The target was bacterial holo-[acyl-carrier-protein] synthase.

Target sequence: MIVGVGVDVVDVPRFRAQLERTPALRARLFTEDERDLPLRSLAARFAAKEAIAKAMGAPPGMMWHHCWIPRPDHGDGRPTVHLTGTVQAQAEALGITHWHLSLSHDGDVATAYVVAERRAAEEESA

Starting minibinder: SDELEEFLREMLEEIMERFEDRGVDDDELIEEMAEHFLDHYRPVFEDDEFPDDDFDLSLDDVEDFLEFQLDRWIGFFIRYLRFLYRLARRRRR

Here is the predicted structure of the unmutated complex.
Amino acid sequence: MIVGVGVDVVDVPRFRAQLERTPALRARLFTEDERDLPLRSLAARFAAKEAIAKAMGAPPGMMWHHCWIPRPDHGDGRPTVHLTGTVQAQAEALGITHWHLSLSHDGDVATAYVVAERRAAEEESA
Amino acid sequence: SDELEEFLREMLEEIMERFEDRGVDDDELIEEMAEHFLDHYRPVFEDDEFPDDDFDLSLDDVEDFLEFQLDRWIGFFIRYLRFLYRLARRRRR
């Protein structure tokens, strides 16, 4: 069952200029697992965090370090959503069990698309 | 801080004016849109996990960041929140 869907779009040059003017924002928006990614990748992660918030109904007080999208283990691997703390608690309250994330860069635009899913428990061990 | 909180209240009025300039004519909706926008980004500035000395943001930095988000979001907010707000009011009536 789909709980929610989110999409967000970020102008990469404007995002780059923002982070260059205000370096402290990089640390406030991104975890240590994310901060060293290239700017286009950071813009996509910012869009992803916005899309995740939208998929949950944009609850107030979502902490930006409680949600992150690390570099995939392999260069061609899919990005994955990692939650902790307040964001994890909100996702659990909504019954979200699975996240599906797609990131894209094209020209000067970074895009993220997210589906939040409530999946009935599968008895793979049974 | 008290200084950041007072600044964000001043920003609220500016954000409300931006929505009004875009043709939103319901004062209650304007205030709710502006408050929702600020509440979404408040944790960027008020995260207790950051000591003030190492990751401090000036009020100018806060304003600059909020203006960037407002520029890219304002059309989206007007369209979607206006619809959702009117839908919610109908359900309560």

All structures and binding outcomes described here were computed, with no experimental measurements behind them.

The first variant changed the binder's Y to P at position 41, F to Y at 45, E to D at 49 and F to L at 65. Predicted binding deteriorated sharply, and the model could not place the binder reliably. Y41 had hydrogen-bonded to the target's E50 and rested against W64. Proline can make no such bond and tends to disrupt helices, making it one plausible culprit.

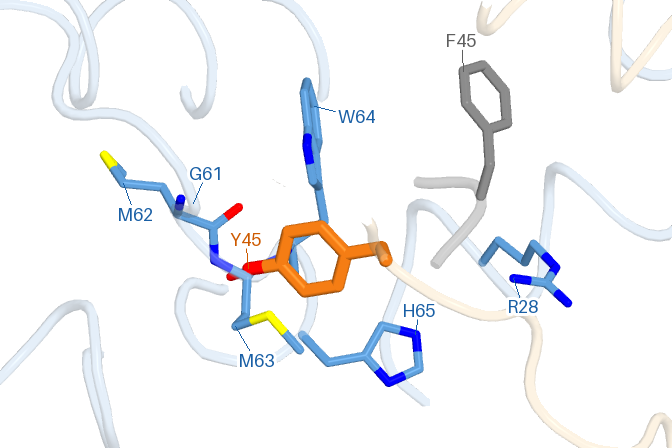
F to Y at position 45, overlaid on the earlier pose near target R28 and W64, with the old side chain gray, the new one orange and target residues blue. In every panel, a dashed line is a polar contact in that particular model; the discussion ignores those that don't recur across predictions.

Again from the starting design came V to T at position 44, D to L at 56, D to L at 61 and D to E at 64. These greatly weakened predicted affinity, leaving no dependable pose. V44 had nestled against the target's L29 and W64, a greasy spot that may suit threonine's hydroxyl poorly.

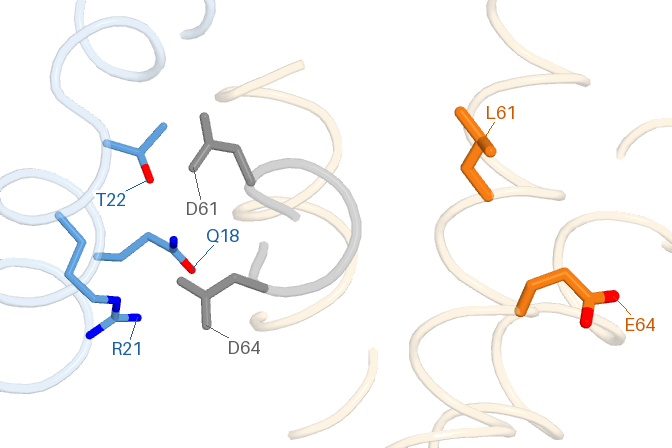
D to E at 64 and D to L at 61, overlaid on the earlier pose near target Q18, R21 and T22.

Next were E to L at position 46, D to L at 47, F to V at 65 and F to N at 68. The result was a large predicted loss and an uncertain placement. The two acids had only grazed the target, so the likelier cost lay in removing the rings, which had covered its Q18, L25, L29 and F46 (from F65) and R14, F15 and Q18 (from F68).

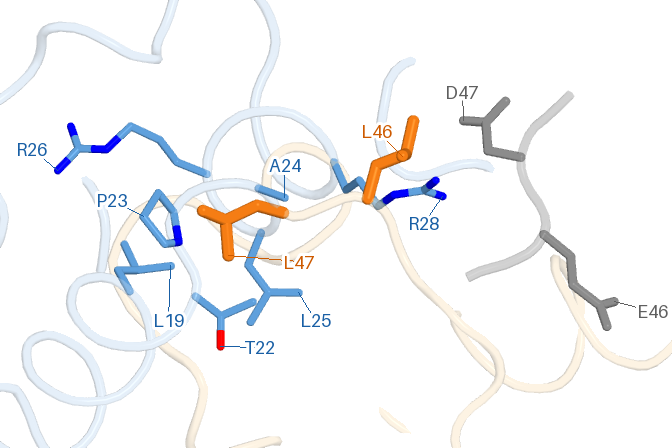
E to L at 46 and D to L at 47, overlaid on the earlier pose near target A24, L25 and R28.

After V to A at position 44, F to Y at 50 and F to N at 68, predicted affinity was far lower, with no trustworthy pose. F50 had lain against the target's A27, R28 and H65. Tyrosine kept that ring, but the other edits shrank side chains that had supplied nonpolar contact.

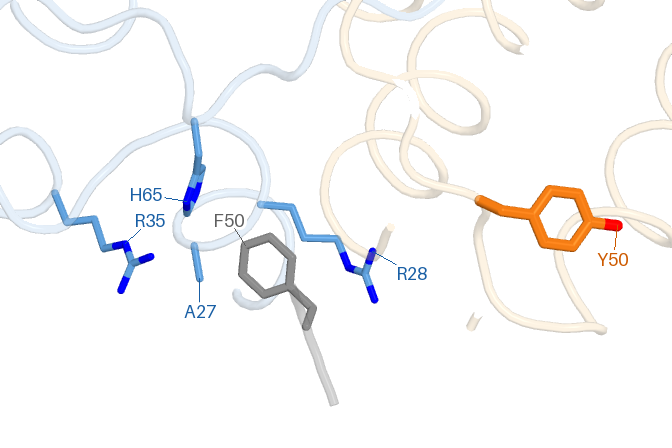
F to Y at 50, overlaid on the earlier pose near target A27, R28, R35 and H65.

Changing F to R at position 50, D to F at 61 and F to I at 68 made the binder much less potent in the prediction, and its placement was unresolved. Arginine may have been repelled by the target's R28, while phenylalanine could not reproduce D61's hydrogen bond to target T22.

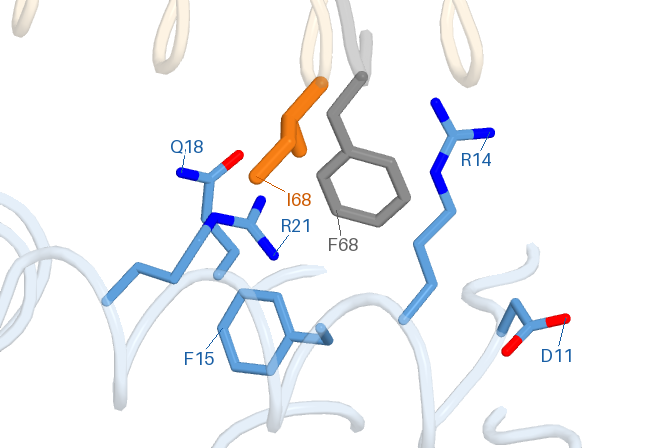
F to I at 68, overlaid on the earlier pose near target R14, F15 and Q18.

With H to V at position 36, H to N at 40, Y to K at 41 and F to D at 76, the modelled hold loosened drastically, and no convincing complex emerged. H40 and Y41 had both hydrogen-bonded to the target's E50. Lysine could in principle pair with that acid, but lacks the ring that had met target W64.

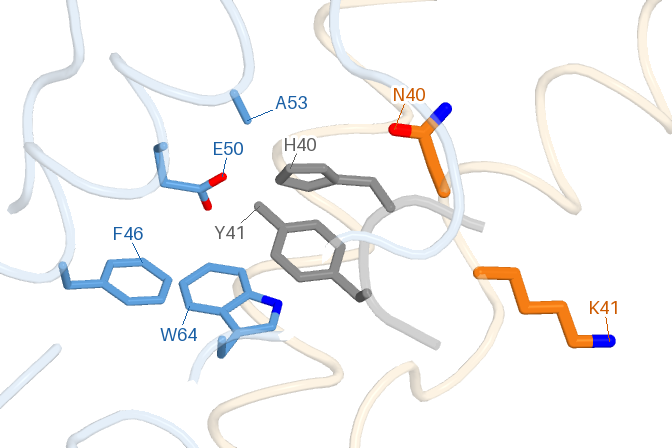
H to N at 40 and Y to K at 41, overlaid on the earlier pose near target E50 and W64.

Following H to K at position 40, D to M at 47, F to D at 68 and W to E at 73, predicted binding fell steeply, without a reliable pose. W73 had leaned on the target's E50 and K54, so glutamate there risked a charge clash with E50. The ring at binder position 68 was also gone again.

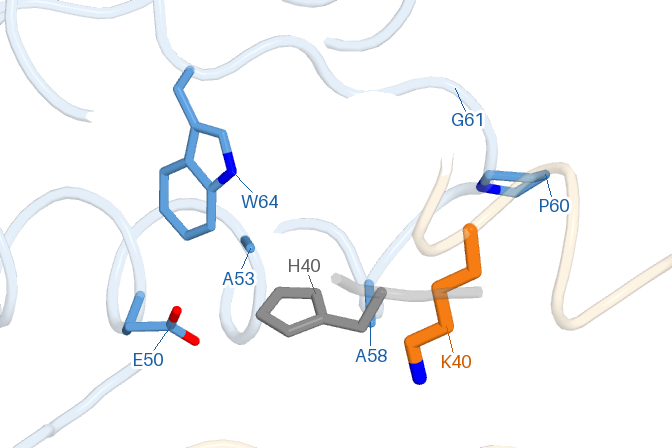
H to K at 40, with target E50, A53, A58 and W64.

Another variant combined H to Y at position 36, F to W at 55, Q to R at 69 and W to K at 73. Expected affinity weakened severely, and the binding arrangement was uncertain. F55 had touched the target's A27, and Q69 its F46. Larger replacements may have crowded those spots, and the new positive charges may have sat badly near target K54.

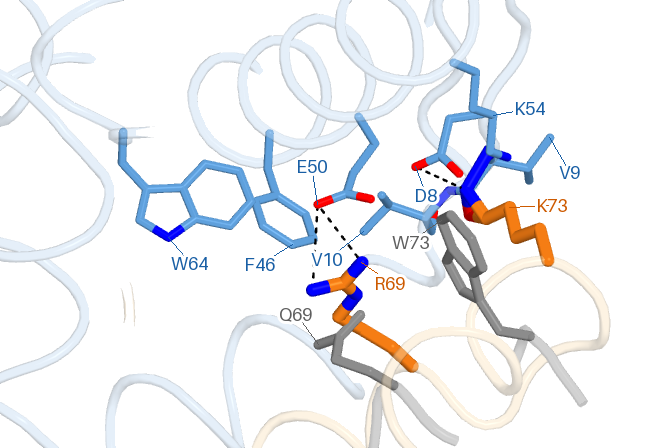
Q to R at 69 and W to K at 73, with target D8, F46, E50 and K54.

Then came D to G at position 39, F to W at 65 and F to Y at 68. This brought a predicted affinity gain and became the best design so far, the base for further edits. D39 had only brushed the target, whereas G39 formed a backbone-to-backbone hydrogen bond with its G61, perhaps because losing the side chain allowed a closer approach. W65 kept its predecessor's partners with a broader ring, and Y68 stayed on target R14 and Q18, though it lost F15. No single edit could be credited.

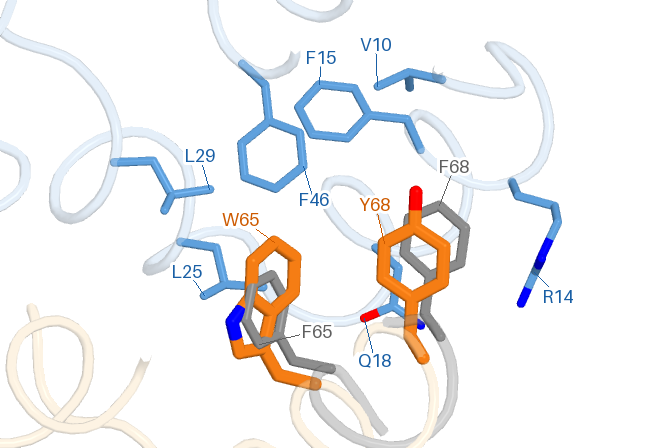
F to W at 65 and F to Y at 68, with target R14, Q18, L25, L29 and F46.

After F to L at position 50, D to F at 54 and Y to E at 68, computed affinity was much lower, with no settled pose. Glutamate might seem a natural partner for the target's R14, but Y68 had packed against that arginine, and charge may be a poor substitute for a flat ring.

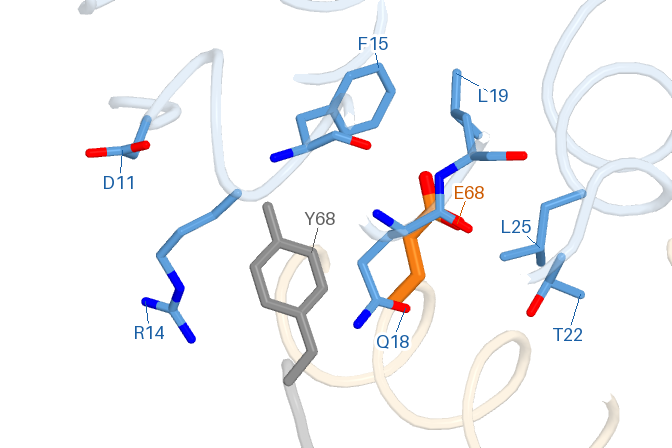
Y to E at 68, overlaid on the earlier pose near target R14, F15 and Q18.

Swapping F to K at position 45, F to Q at 55 and Y to K at 68 left the binder far less potent in the model, which could not dock it convincingly. F45 and F55 had both made backbone hydrogen bonds with the target's R28, and their rings may have helped hold that geometry. The lysines also brought positive charge toward target R28 and R14.

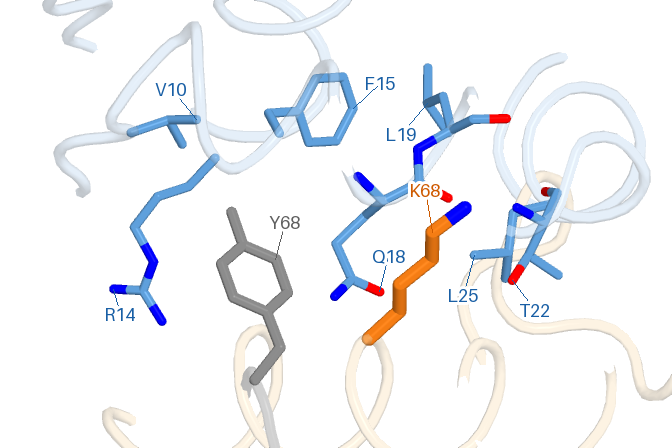
Y to K at 68, overlaid on the earlier pose near target R14, F15 and Q18.

With H to Y at position 40, L to R at 57, D to E at 60 and Y to P at 68, the predicted hold loosened greatly and the pose was indeterminate. L57 had lain against the target's L25 and R28, an awkward setting for arginine, and proline probably strained the binder's third helix.

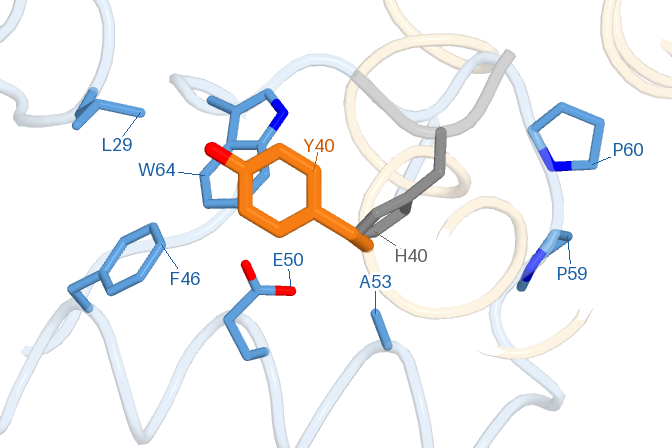
H to Y at 40, overlaid on the earlier pose near target F46, E50 and W64.

Modelled binding after H to F at position 40, L to H at 57 and Q to A at 69 deteriorated badly. F40 packed against the target's A53, M62 and W64 but gave up the hydrogen bond to E50. H57 and A69 made no lasting contact. Elsewhere, binder F55 lost its hold on target A27 and R28, and Y41 its packing against E50, suggesting that the damage spread beyond the edited sites.

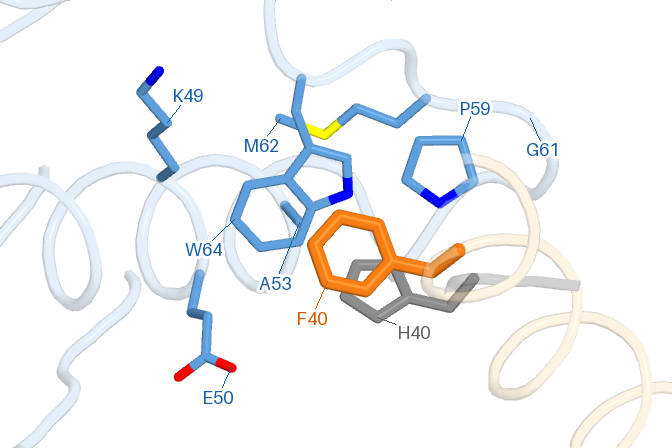
H to F at 40, with target E50, A53, M62 and W64.

A further variant carried H to V at position 40, F to E at 45, D to W at 61 and W to L at 65. Predicted affinity weakened sharply, with no credible pose. Leucine probably covered less of the target's L25, L29 and F46 than W65 had, and valine could not bond to its E50.

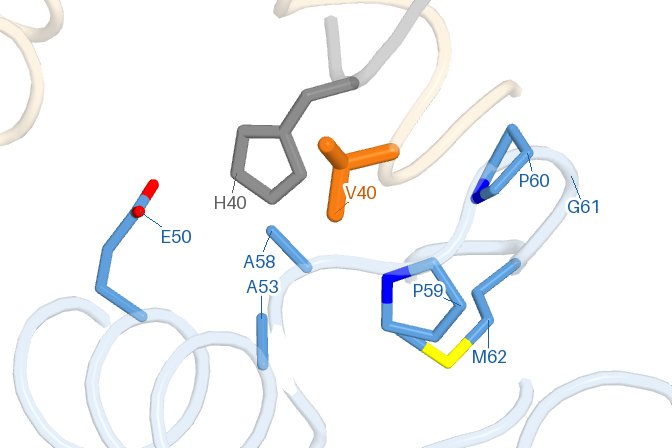
H to V at 40, with target E50, A53, A58 and P59.

The edits L to I at position 57, D to H at 61 and F to N at 76 left predicted affinity about level, so they were not kept. I57 traded the target's L25 for T22 and A24 while retaining R28, and H61 rested on R21 and T22 without the old hydrogen bond. Both N76 and W73 lacked the earlier packing against target K54, but binder H36 and H40 picked up target A58 and M62, respectively, perhaps compensating.

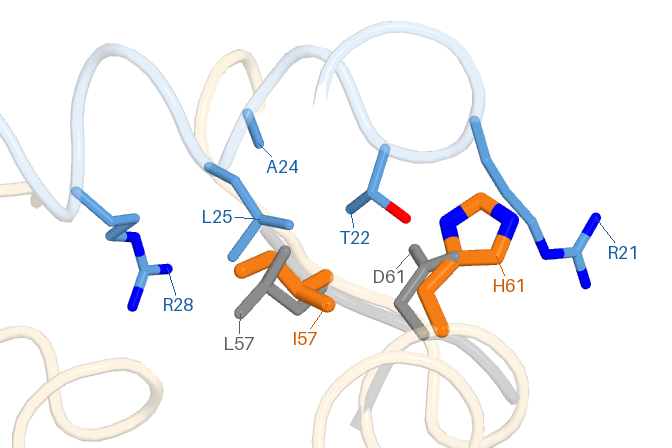
L to I at 57 and D to H at 61, with target R21, T22, A24 and R28.

After D to A at position 56, D to E at 61, W to Q at 73 and L to Q at 84, predicted affinity was far higher, and these edits were kept. Where W73 had only packed, Q73 hydrogen-bonded to the target's D8, E50 and K54. A neutral amide can both donate and accept, which may suit this mixed-charge cluster better than the glutamate or lysine tried earlier. Binder H36 and H40 gained bonds to the target's backbone at G57 and A58, with H40 releasing E50. E61 still touched target T22, A56 remained peripheral and Q84 had no stable contact. Q73 was the most visible change, though its effect was never isolated.

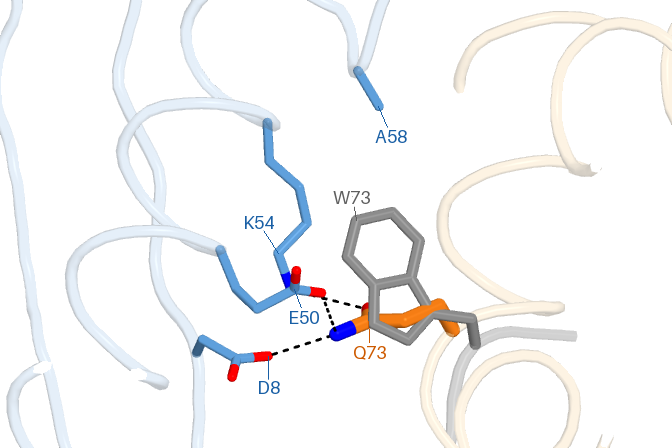
W to Q at 73, with target D8, E50, K54 and A58.

That variant was the best overall, with a confidently modelled interface and predicted binding far above the start. It carried G39, A56, E61, W65, Y68, Q73 and Q84.

Final sequence: SDELEEFLREMLEEIMERFEDRGVDDDELIEEMAEHFLGHYRPVFEDDEFPDDDFALSLDEVEDWLEYQLDRQIGFFIRYLRFQYRLARRRRR

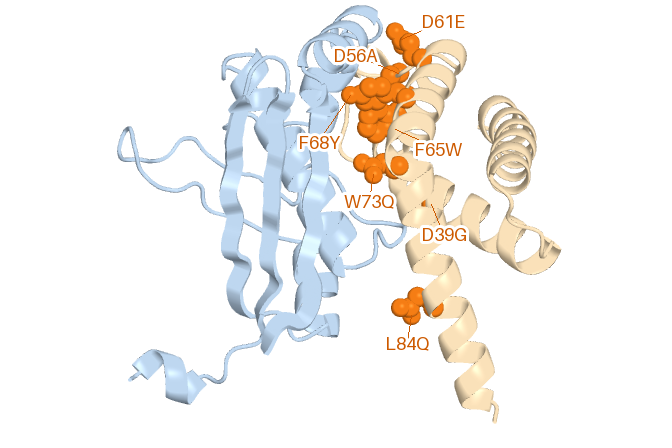
The final complex, with the target pale blue, the binder pale orange and side chains that differ from the start as orange spheres.

The predictions favored aromatic rings at binder positions 65 and 68, with tryptophan over the target's L25, L29 and F46 and tyrosine against its R14 and Q18. They also favored keeping binder Y41 and V44 against target W64, and F50 and F55 against target A27 and R28.

Polar partners suited the charged regions: binder D64 and D71 paired with target R21 and R14, binder R72 with target D8 and E50, and a neutral Q73 bridged target D8, E50 and K54. Binder H36, G39 and H40 hydrogen-bonded to the backbone of the target's G57 to G61 loop.

Variants fared poorly in the model when they lost the ring at binder position 41, 65 or 68, replaced H40, put charge at 73, placed positive residues near the target's arginines or introduced helix prolines. Because edits always came in groups, these warnings remain inferences.